# Side-chain swaps in a minibinder against a polyhydroxyalkanoate synthesis regulator

The target was a polyhydroxyalkanoate synthesis regulator from Desulfocapsaceae, possibly a single domain of it. The site was largely helical, with hydrophobic side chains interspersed among charged ones.

Target sequence: MFETIKKVAFTGMGLAALTREKAEELSKDLIAKGKLTEQEGEKFVQELIVRAEESKVALKEQTEKIVSSALSKMDLAKAADLQQLKEEIEKLRREIDVLKEHIPPS

Starting 93-residue binder: SPLARKVLRRGIRILRRYRRLVRAADTPQYREVYLELAFFVFLLTIIATAPSEAERAGDEFLRRAKEADYDDVDEVAQIVQDMIDELERILNR

Predicted starting complex, target first:
């Protein structure tokens, strides 16, 4: 399951790790290269942010699947411990979401 | 940043709990499950807070986890400790 975990983490965090700052940098570069107008650049940033939000939702679902798979490998006496750890992992994920929302543009 | 430090501290706290669970686990199968969850927590934390280091660290810990002897409690716990140490280095820079 380690390879699946790595794939889920990097795939799910890919667009979710995209910040407004990085999206704006990419947009500015494309505008400077003549690939986008400024209006197209603003729309591009908004679309990337929407996709990043969708990635957060998808990551939440994949996190639940990873923890559920772990629970299926353990007896009921250990399942309560894993349920508490599932809640801690969800808190971590939510704090990552807040971090992404509060990174100021450069 | 204050928010990145908060994420790092939570990841470290969860990993410390998993290290204790590894040491308390009765079977190699449970130690492997705890290391799987520790690896996931580590990856989420390092990708979010130090993305330039994440692929190298992820590949290294993937290799160690695949090669680990899960009957060896100290080895598995040390893998989790090394994950903690990596995050602590990021937190303290």
């Amino acid at each position: 399951m380690f390879e699946t975990i790595k794939k889920v983490a990097f795939t799910g965090m890919g667009l979710a790790a995209l910040t407004r700052e990085k999206a704006e940098e990419l947009s500015k570069d494309l505008i400077a290269k003549g690939k986008l107008t400024e209006q197209e650049g603003e729309k591009f940033v908004q679309e990337l942010i929407v996709r990043a939000e969708e990635s957060k939702v998808a990551l939440k679902e994949q996190t639940e699947k990873i923890v559920s798979s772990a629970l299926s490998k353990m007896d009921l006496a250990k399942a309560a411990d894993l349920q508490q750890l599932k809640e801690e992992i969800e808190k971590l994920r939510r704090e990552i979401d807040v971090l992404k929302e509060h990174i100021p543009p450069s | 940043s204050p928010l990145a430090r908060k994420v790092l501290r939570r990841g470290i706290r969860i990993l410390r709990r998993y290290r204790r669970l590894v040491r308390a686990a009765d079977t190699p199968q449970y130690r492997e499950v705890y290391l799987e969850l520790a690896f996931f927590v580590f990856l989420l934390t390092i990708i979010a807070t130090a993305p330039s280091e994440a692929e190298r660290a992820g590949d290294e810990f993937l290799r160690r986890a695949k090669e680990a002897d899960y009957d060896d409690v100290d080895e598995v716990a040390q893998i989790v400790q090394d994950m903690i140490d990596e995050l602590e280095r990021i937190l303290n820079r």

All structures and binding changes were computed, and none was measured in the laboratory. Each round applied swaps to the template, the best design up to that point. In the starting model, binder helix 1 lay along target residues 84–102, helix 2 met residues 1–13 and 63–96, and helix 3 sat beside the target's N-terminus.

## Round 1: R13P, I47A

R13P with I47A was flagged as making little difference to predicted affinity, and the template was retained. Binder position 13 had no persistent target contact as either residue. On helix 2, the smaller A47 still touched target F10 and M13 but gave up A9, which binder L44 picked up, perhaps compensating.

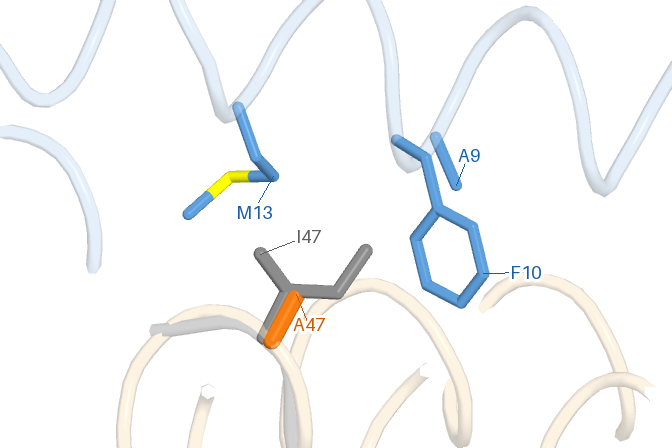
I47A beside target A9, F10 and M13, with the old side chain gray, the new one orange and target residues blue. Dashes in these pictures mark polar contacts in a single prediction; the discussion ignores those that don't recur across predictions.

## Round 2: K6A, K66E

Relative to the template, K6A with K66E kept predicted affinity near baseline, and neither was adopted. Binder A6 only grazed target E95, while on helix 3 a salt bridge to target E3 became a like-charge pairing. Neither original contact seemed essential.

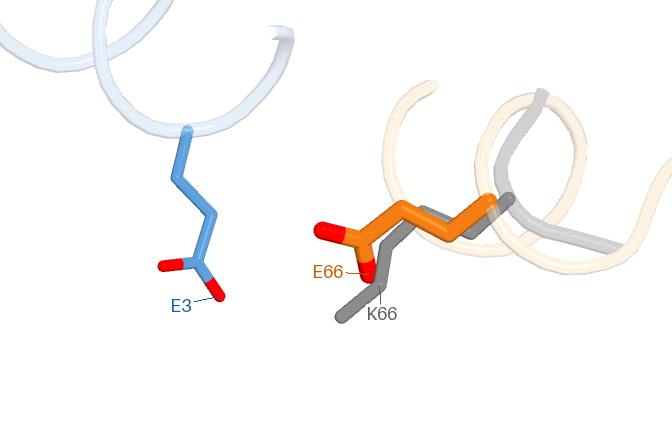
K66E beside target E3.

## Round 3: R10H, L21F, Y30M, L37V

Upon R10H, L21F, Y30M and L37V, the complex was predicted to form far less readily. The model could not place the binder reliably, so no swap could be singled out. The original residues had bridged to target E95, touched L85, hydrogen-bonded to D75 and contacted A70, respectively.

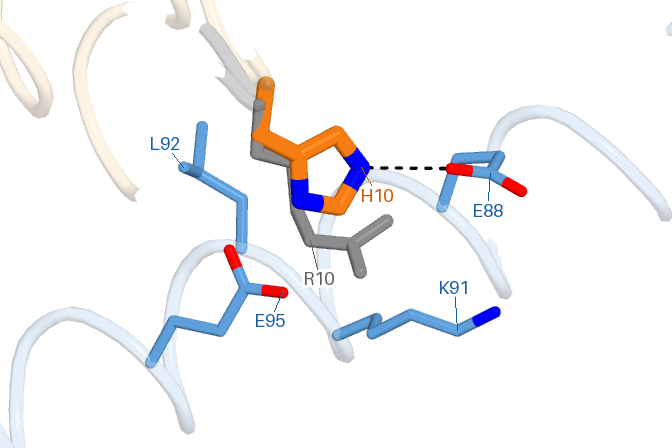
R10H with target E88, K91, L92 and E95.

## Round 4: E36N, L37F

In this model, E36N with L37F left the binder worse at binding. N36 exchanged a salt bridge with target K73 for a hydrogen bond to the F2 backbone. F37 reached beyond target A70 to I66, V67 and L82, but binder V33 lost A70 and K73, suggesting that the ring displaced its neighbour.

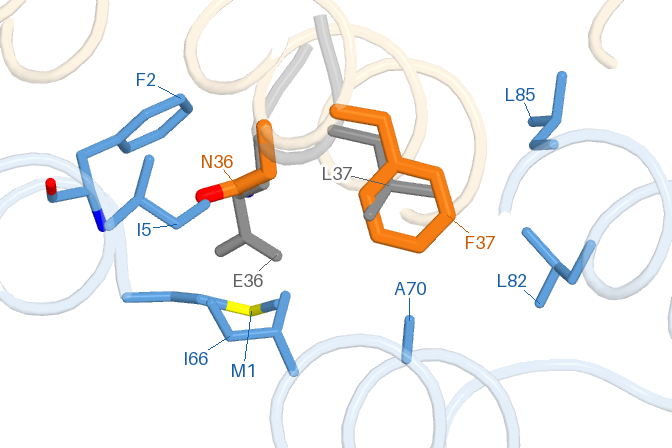
E36N and L37F with target F2, I66, A70 and L82.

## Round 5: E32K, F40K

E32K with F40K was a large predicted loss for binding, with no dependable placement of the binder. E32 had touched target F2, and F40 had sat among target I5, A9, T63, I66 and I89. Burying a charge in that mostly nonpolar pocket was a likely cause, although F40K was not tested alone.

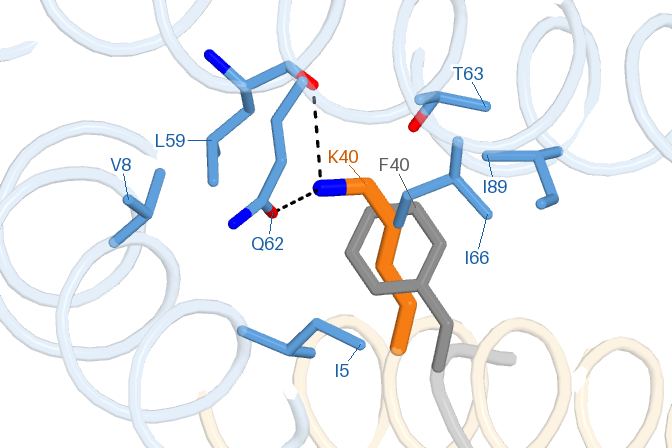
F40K with target I5, T63, I66 and I89.

## Round 6: E36R, F39V

E36R with F39V was flagged as a predicted affinity loss. R36 placed a positive charge near target K73, where glutamate had formed a salt bridge. The shorter V39 kept target F2 but no longer reached I5 or K6. Repulsion and reduced coverage could both have contributed.

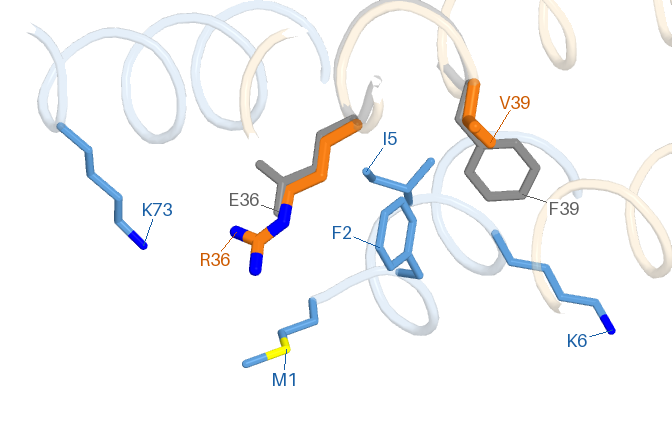
E36R and F39V with target F2, I5, K6 and K73.

## Round 7: R10M, I14M, Y30V, L44S

Against the template, R10M, I14M, Y30V and L44S sharply lowered predicted affinity. M10 kept its packing but lost the bridge to target E95, and M14 added target I89. V30 retained only target M74, while S44 scarcely reached target M13. A small polar residue in that hydrophobic patch was one plausible cost among several.

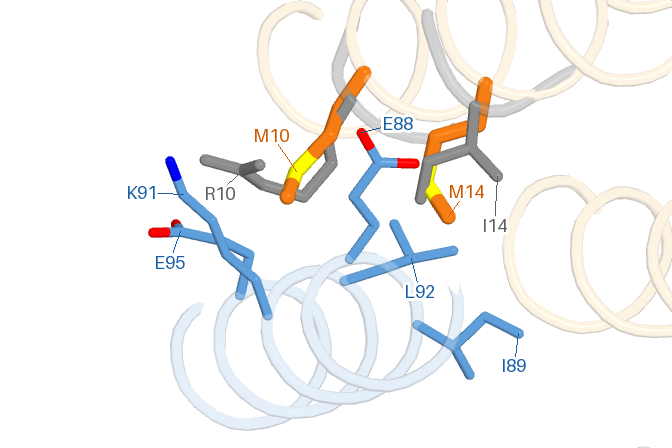
R10M and I14M with target E88, I89, L92 and E95.

## Round 8: R10V, Y18H

Upon R10V and Y18H, the modelled complex formed about as readily, and the template stood. V10 touched only target L92, and H18 preserved the contact with target L85. The bridge to target E95 thus appeared dispensable here, so its loss alone was unlikely to explain rounds 3 and 7.

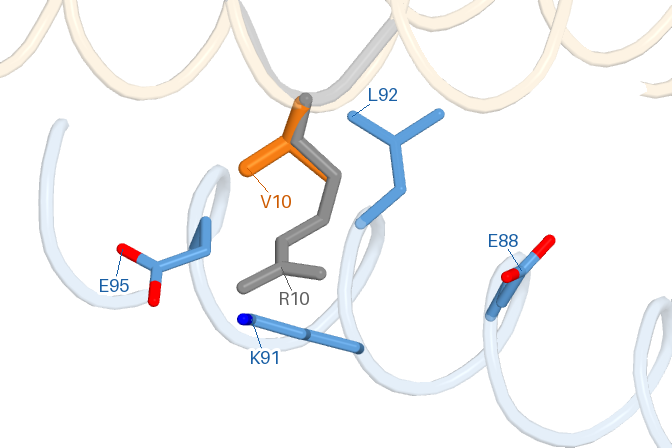
R10V with target K91, L92 and E95.

## Round 9: Y30E, I47L

In this model, Y30E with I47L made the binder better at binding, and the variant became the template. E30, on helix 2, gave up hydrogen bonds to target D75 but kept M74 and formed a salt bridge with K78. L47 covered target A9, F10 and M13, as isoleucine had. The new charge pair was the more visible change, but a better leucine fit could not be excluded.

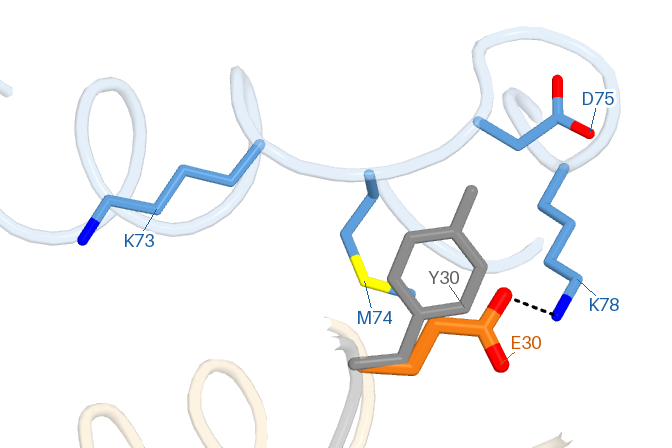
Y30E with target M74, D75 and K78.

## Round 10: V7Y, R10Y

V7Y with R10Y was a predicted loss for binding. The tyrosines hydrogen-bonded to the backbones of target E95 and E88, respectively, while the E95 salt bridge disappeared. Binder L3, A4 and I14 lost target H102, L99 and L92, suggesting that the bulky rings unseated helix 1.

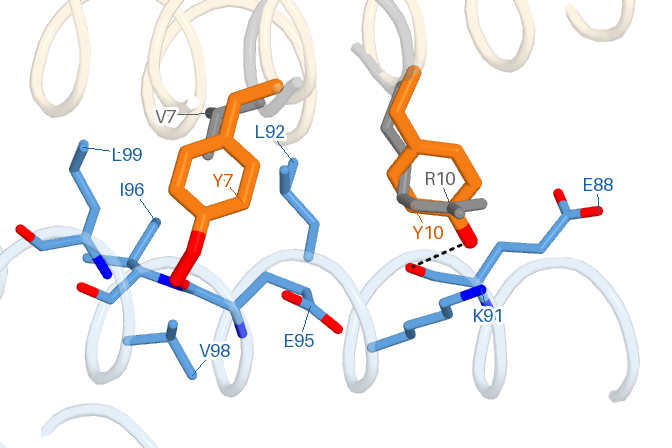
V7Y and R10Y with target E88, L92, E95 and L99.

## Round 11: K6R, Y18L, L37M, T45V

K6R, Y18L, L37M and T45V were flagged as a predicted affinity gain, and all entered the template. R6 rested against target E95, and L18 kept target L85. M37 moved off target V67 and A70 to lie among I66, L82, L85 and I89. V45 settled against target L92, which threonine had only brushed. Binder R10 and D26 gained salt bridges to target E88 and K78. Better nonpolar filling probably helped, though no swap was isolated.

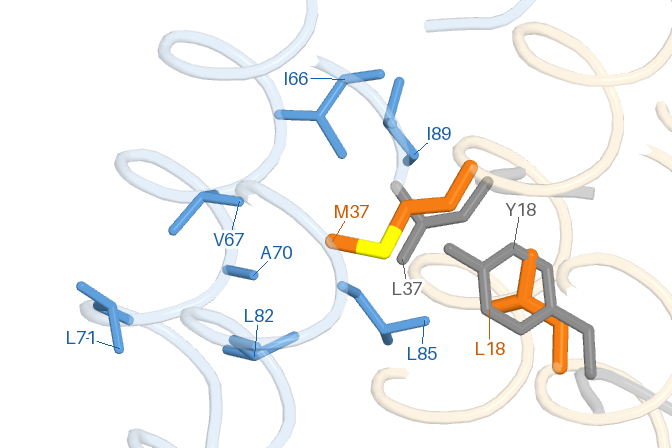
L37M and Y18L with target I66, L82, L85 and I89.

## Round 12: E32R, V33T

Compared with the new template, E32R with V33T greatly lowered predicted affinity. R32 still touched target F2, while the more polar T33 exchanged target M74 for a hydrogen bond to K73. Binder L21 and Y34 lost target L85, and M37 lost L82, consistent with a loosened hydrophobic cluster.

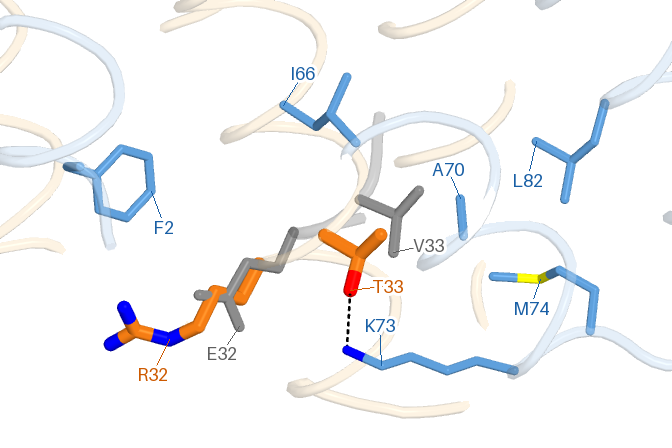
V33T and E32R with target F2, A70, K73 and M74.

## Round 13: Y34L, K66R

Upon Y34L and K66R, the complex was predicted to form about as readily, and neither swap was kept. L34 held target M74 but not L85, and R66 maintained the bridge to target E3. Both swaps preserved the general character of the side chain, which may explain the tolerance.

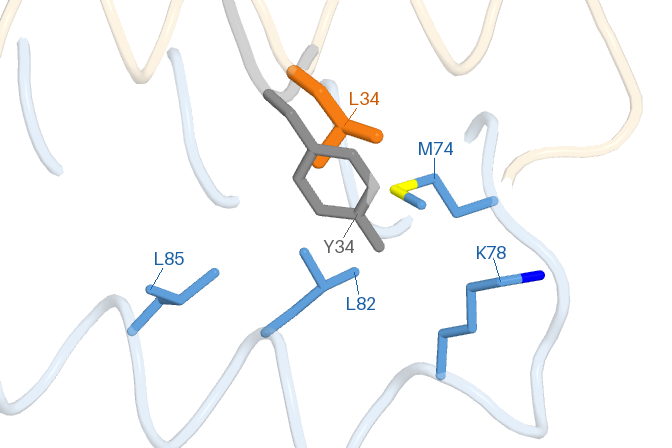
Y34L with target M74 and L85.

## Round 14: L21M, V41L, L47M, L62F

In this model, L21M, V41L, L47M and L62F left the binder much worse at binding. M21, M47 and F62 kept their predecessors' target partners. L41 lost target I89, binder L43 lost target I5 and K6, and binder Y34 lost target L85. These modest shifts did not clearly explain so large a drop.

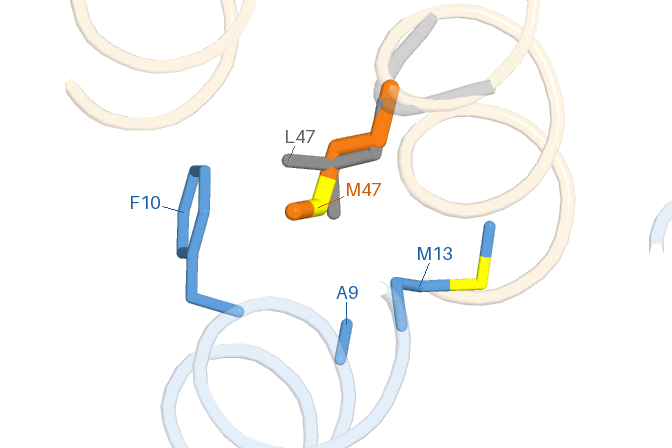
L47M with target A9, F10 and M13.

## Round 15: V7M, E36Q

V7M with E36Q was a large predicted loss for binding. M7 shifted from target L99 toward L92, and binder A4, I14 and L21 lost target L99, L92 and L85. Q36 kept target F2 and I5 and added M1. As in round 10, a larger residue at position 7 may have disturbed helix 1, although E36Q could have contributed.

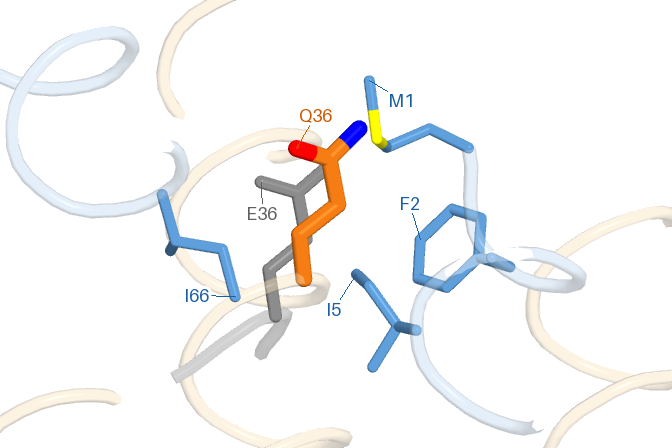
E36Q with target M1, F2 and I5.

## Round 16: G11I, L35I, L43F, L47F

G11I, L35I, L43F and L47F were flagged as a large predicted affinity loss, and the binder's position was uncertain. G11 had lain just within reach of target L92, L35 against F2, and L43 and L47 against A9 and F10. Crowding from the added bulk was a possible cause.

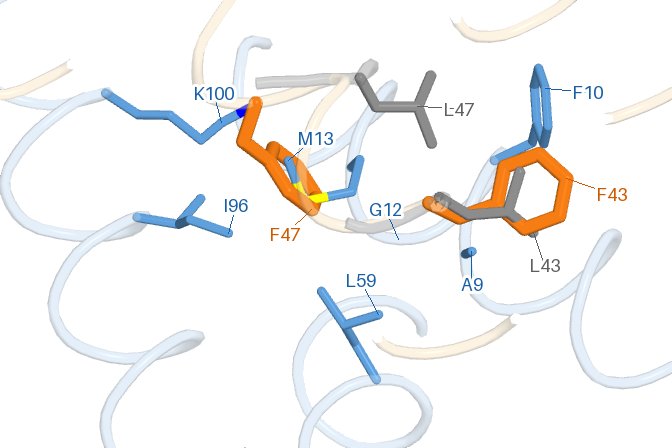
L47F and L43F near target A9, F10 and M13, with the variant overlaid on the earlier design's pose.

## Round 17: L43F, L44I, L47F, A54E

Relative to the template, L43F, L44I, L47F and A54E steeply lowered predicted affinity. F43 lost target I5, and F47 moved from target A9 toward G14. I44 turned from target M13 and L59 to L92 and I96, while E54 weakened the contact with target F10. The phenylalanine pair, shared with round 16, may have been too large for this surface.

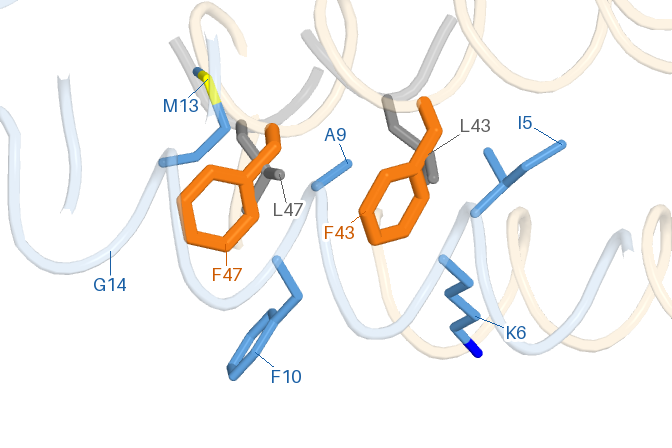
L43F and L47F with target I5, A9, F10, M13 and G14.

## Round 18: R10Y, R17N, D26Y, V33W

Upon R10Y, R17N, D26Y and V33W, the modelled complex formed far less readily. Y10 traded salt bridges to target E88 and E95 for a hydrogen bond to the E88 backbone. N17 lost target Q84 and L85, and Y26, in a loop, lost the bridge to target K78. W33 added target K73, but binder Y34 and M37 lost target L85 and L82. Lost polar pairs and disturbed packing probably both mattered.

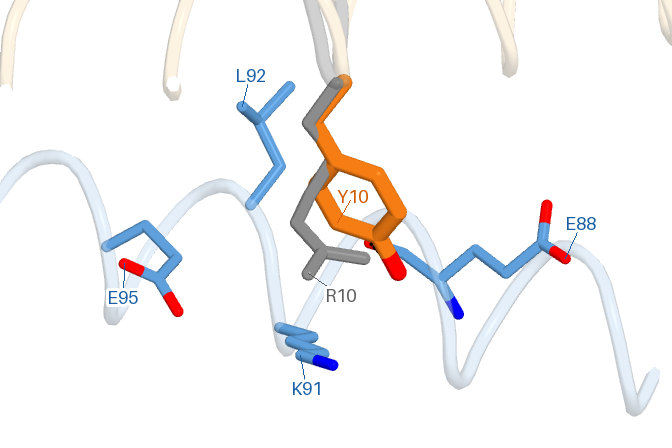
R10Y with target E88, K91, L92 and E95.

## Final design

The best design was that of round 11, carrying K6R, Y18L, Y30E, L37M, T45V and I47L. It was predicted to bind far better than the starting binder, with a confidently modelled interface.

Final sequence: SPLARRVLRRGIRILRRLRRLVRAADTPQEREVYLEMAFFVFLLVILATAPSEAERAGDEFLRRAKEADYDDVDEVAQIVQDMIDELERILNR

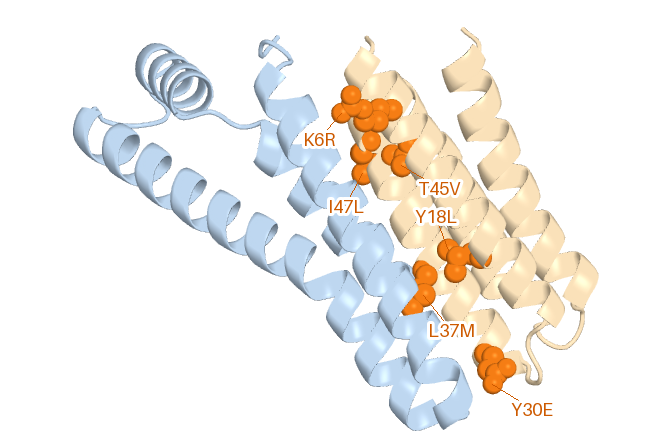
The final complex, with the target pale blue, the binder pale orange and side chains changed from the start as orange spheres.

## What the predictions favored

The predictions favored a hydrophobic helix 2 at the centre of the interface. Binder F39 covered target F2 and I5, F40 sat among target I5, I66 and I89, and leucines at 43, 44 and 47 lined target A9, F10 and M13. Flexible M37 reached target L82 and L85, while valines at 33, 41 and 45 met target M74, I89 and L92. On helix 1, compact V7 suited target I96 and L99.

At the margins, the favored design paired binder D26 and E30 with target K78, and R10 with target E88 and E95. It also retained E32 and E36, whose replacements appeared only in variants with lower predicted affinity. The salt bridges from binder positions 10 and 66 could each be lost in the starting background with little predicted cost.

The predictions argued against charged or polar residues at 40 and 44, larger residues at 7, replacing V33, and paired phenylalanines at 43 and 47. Because swaps were always combined, these position-level preferences remained inferences.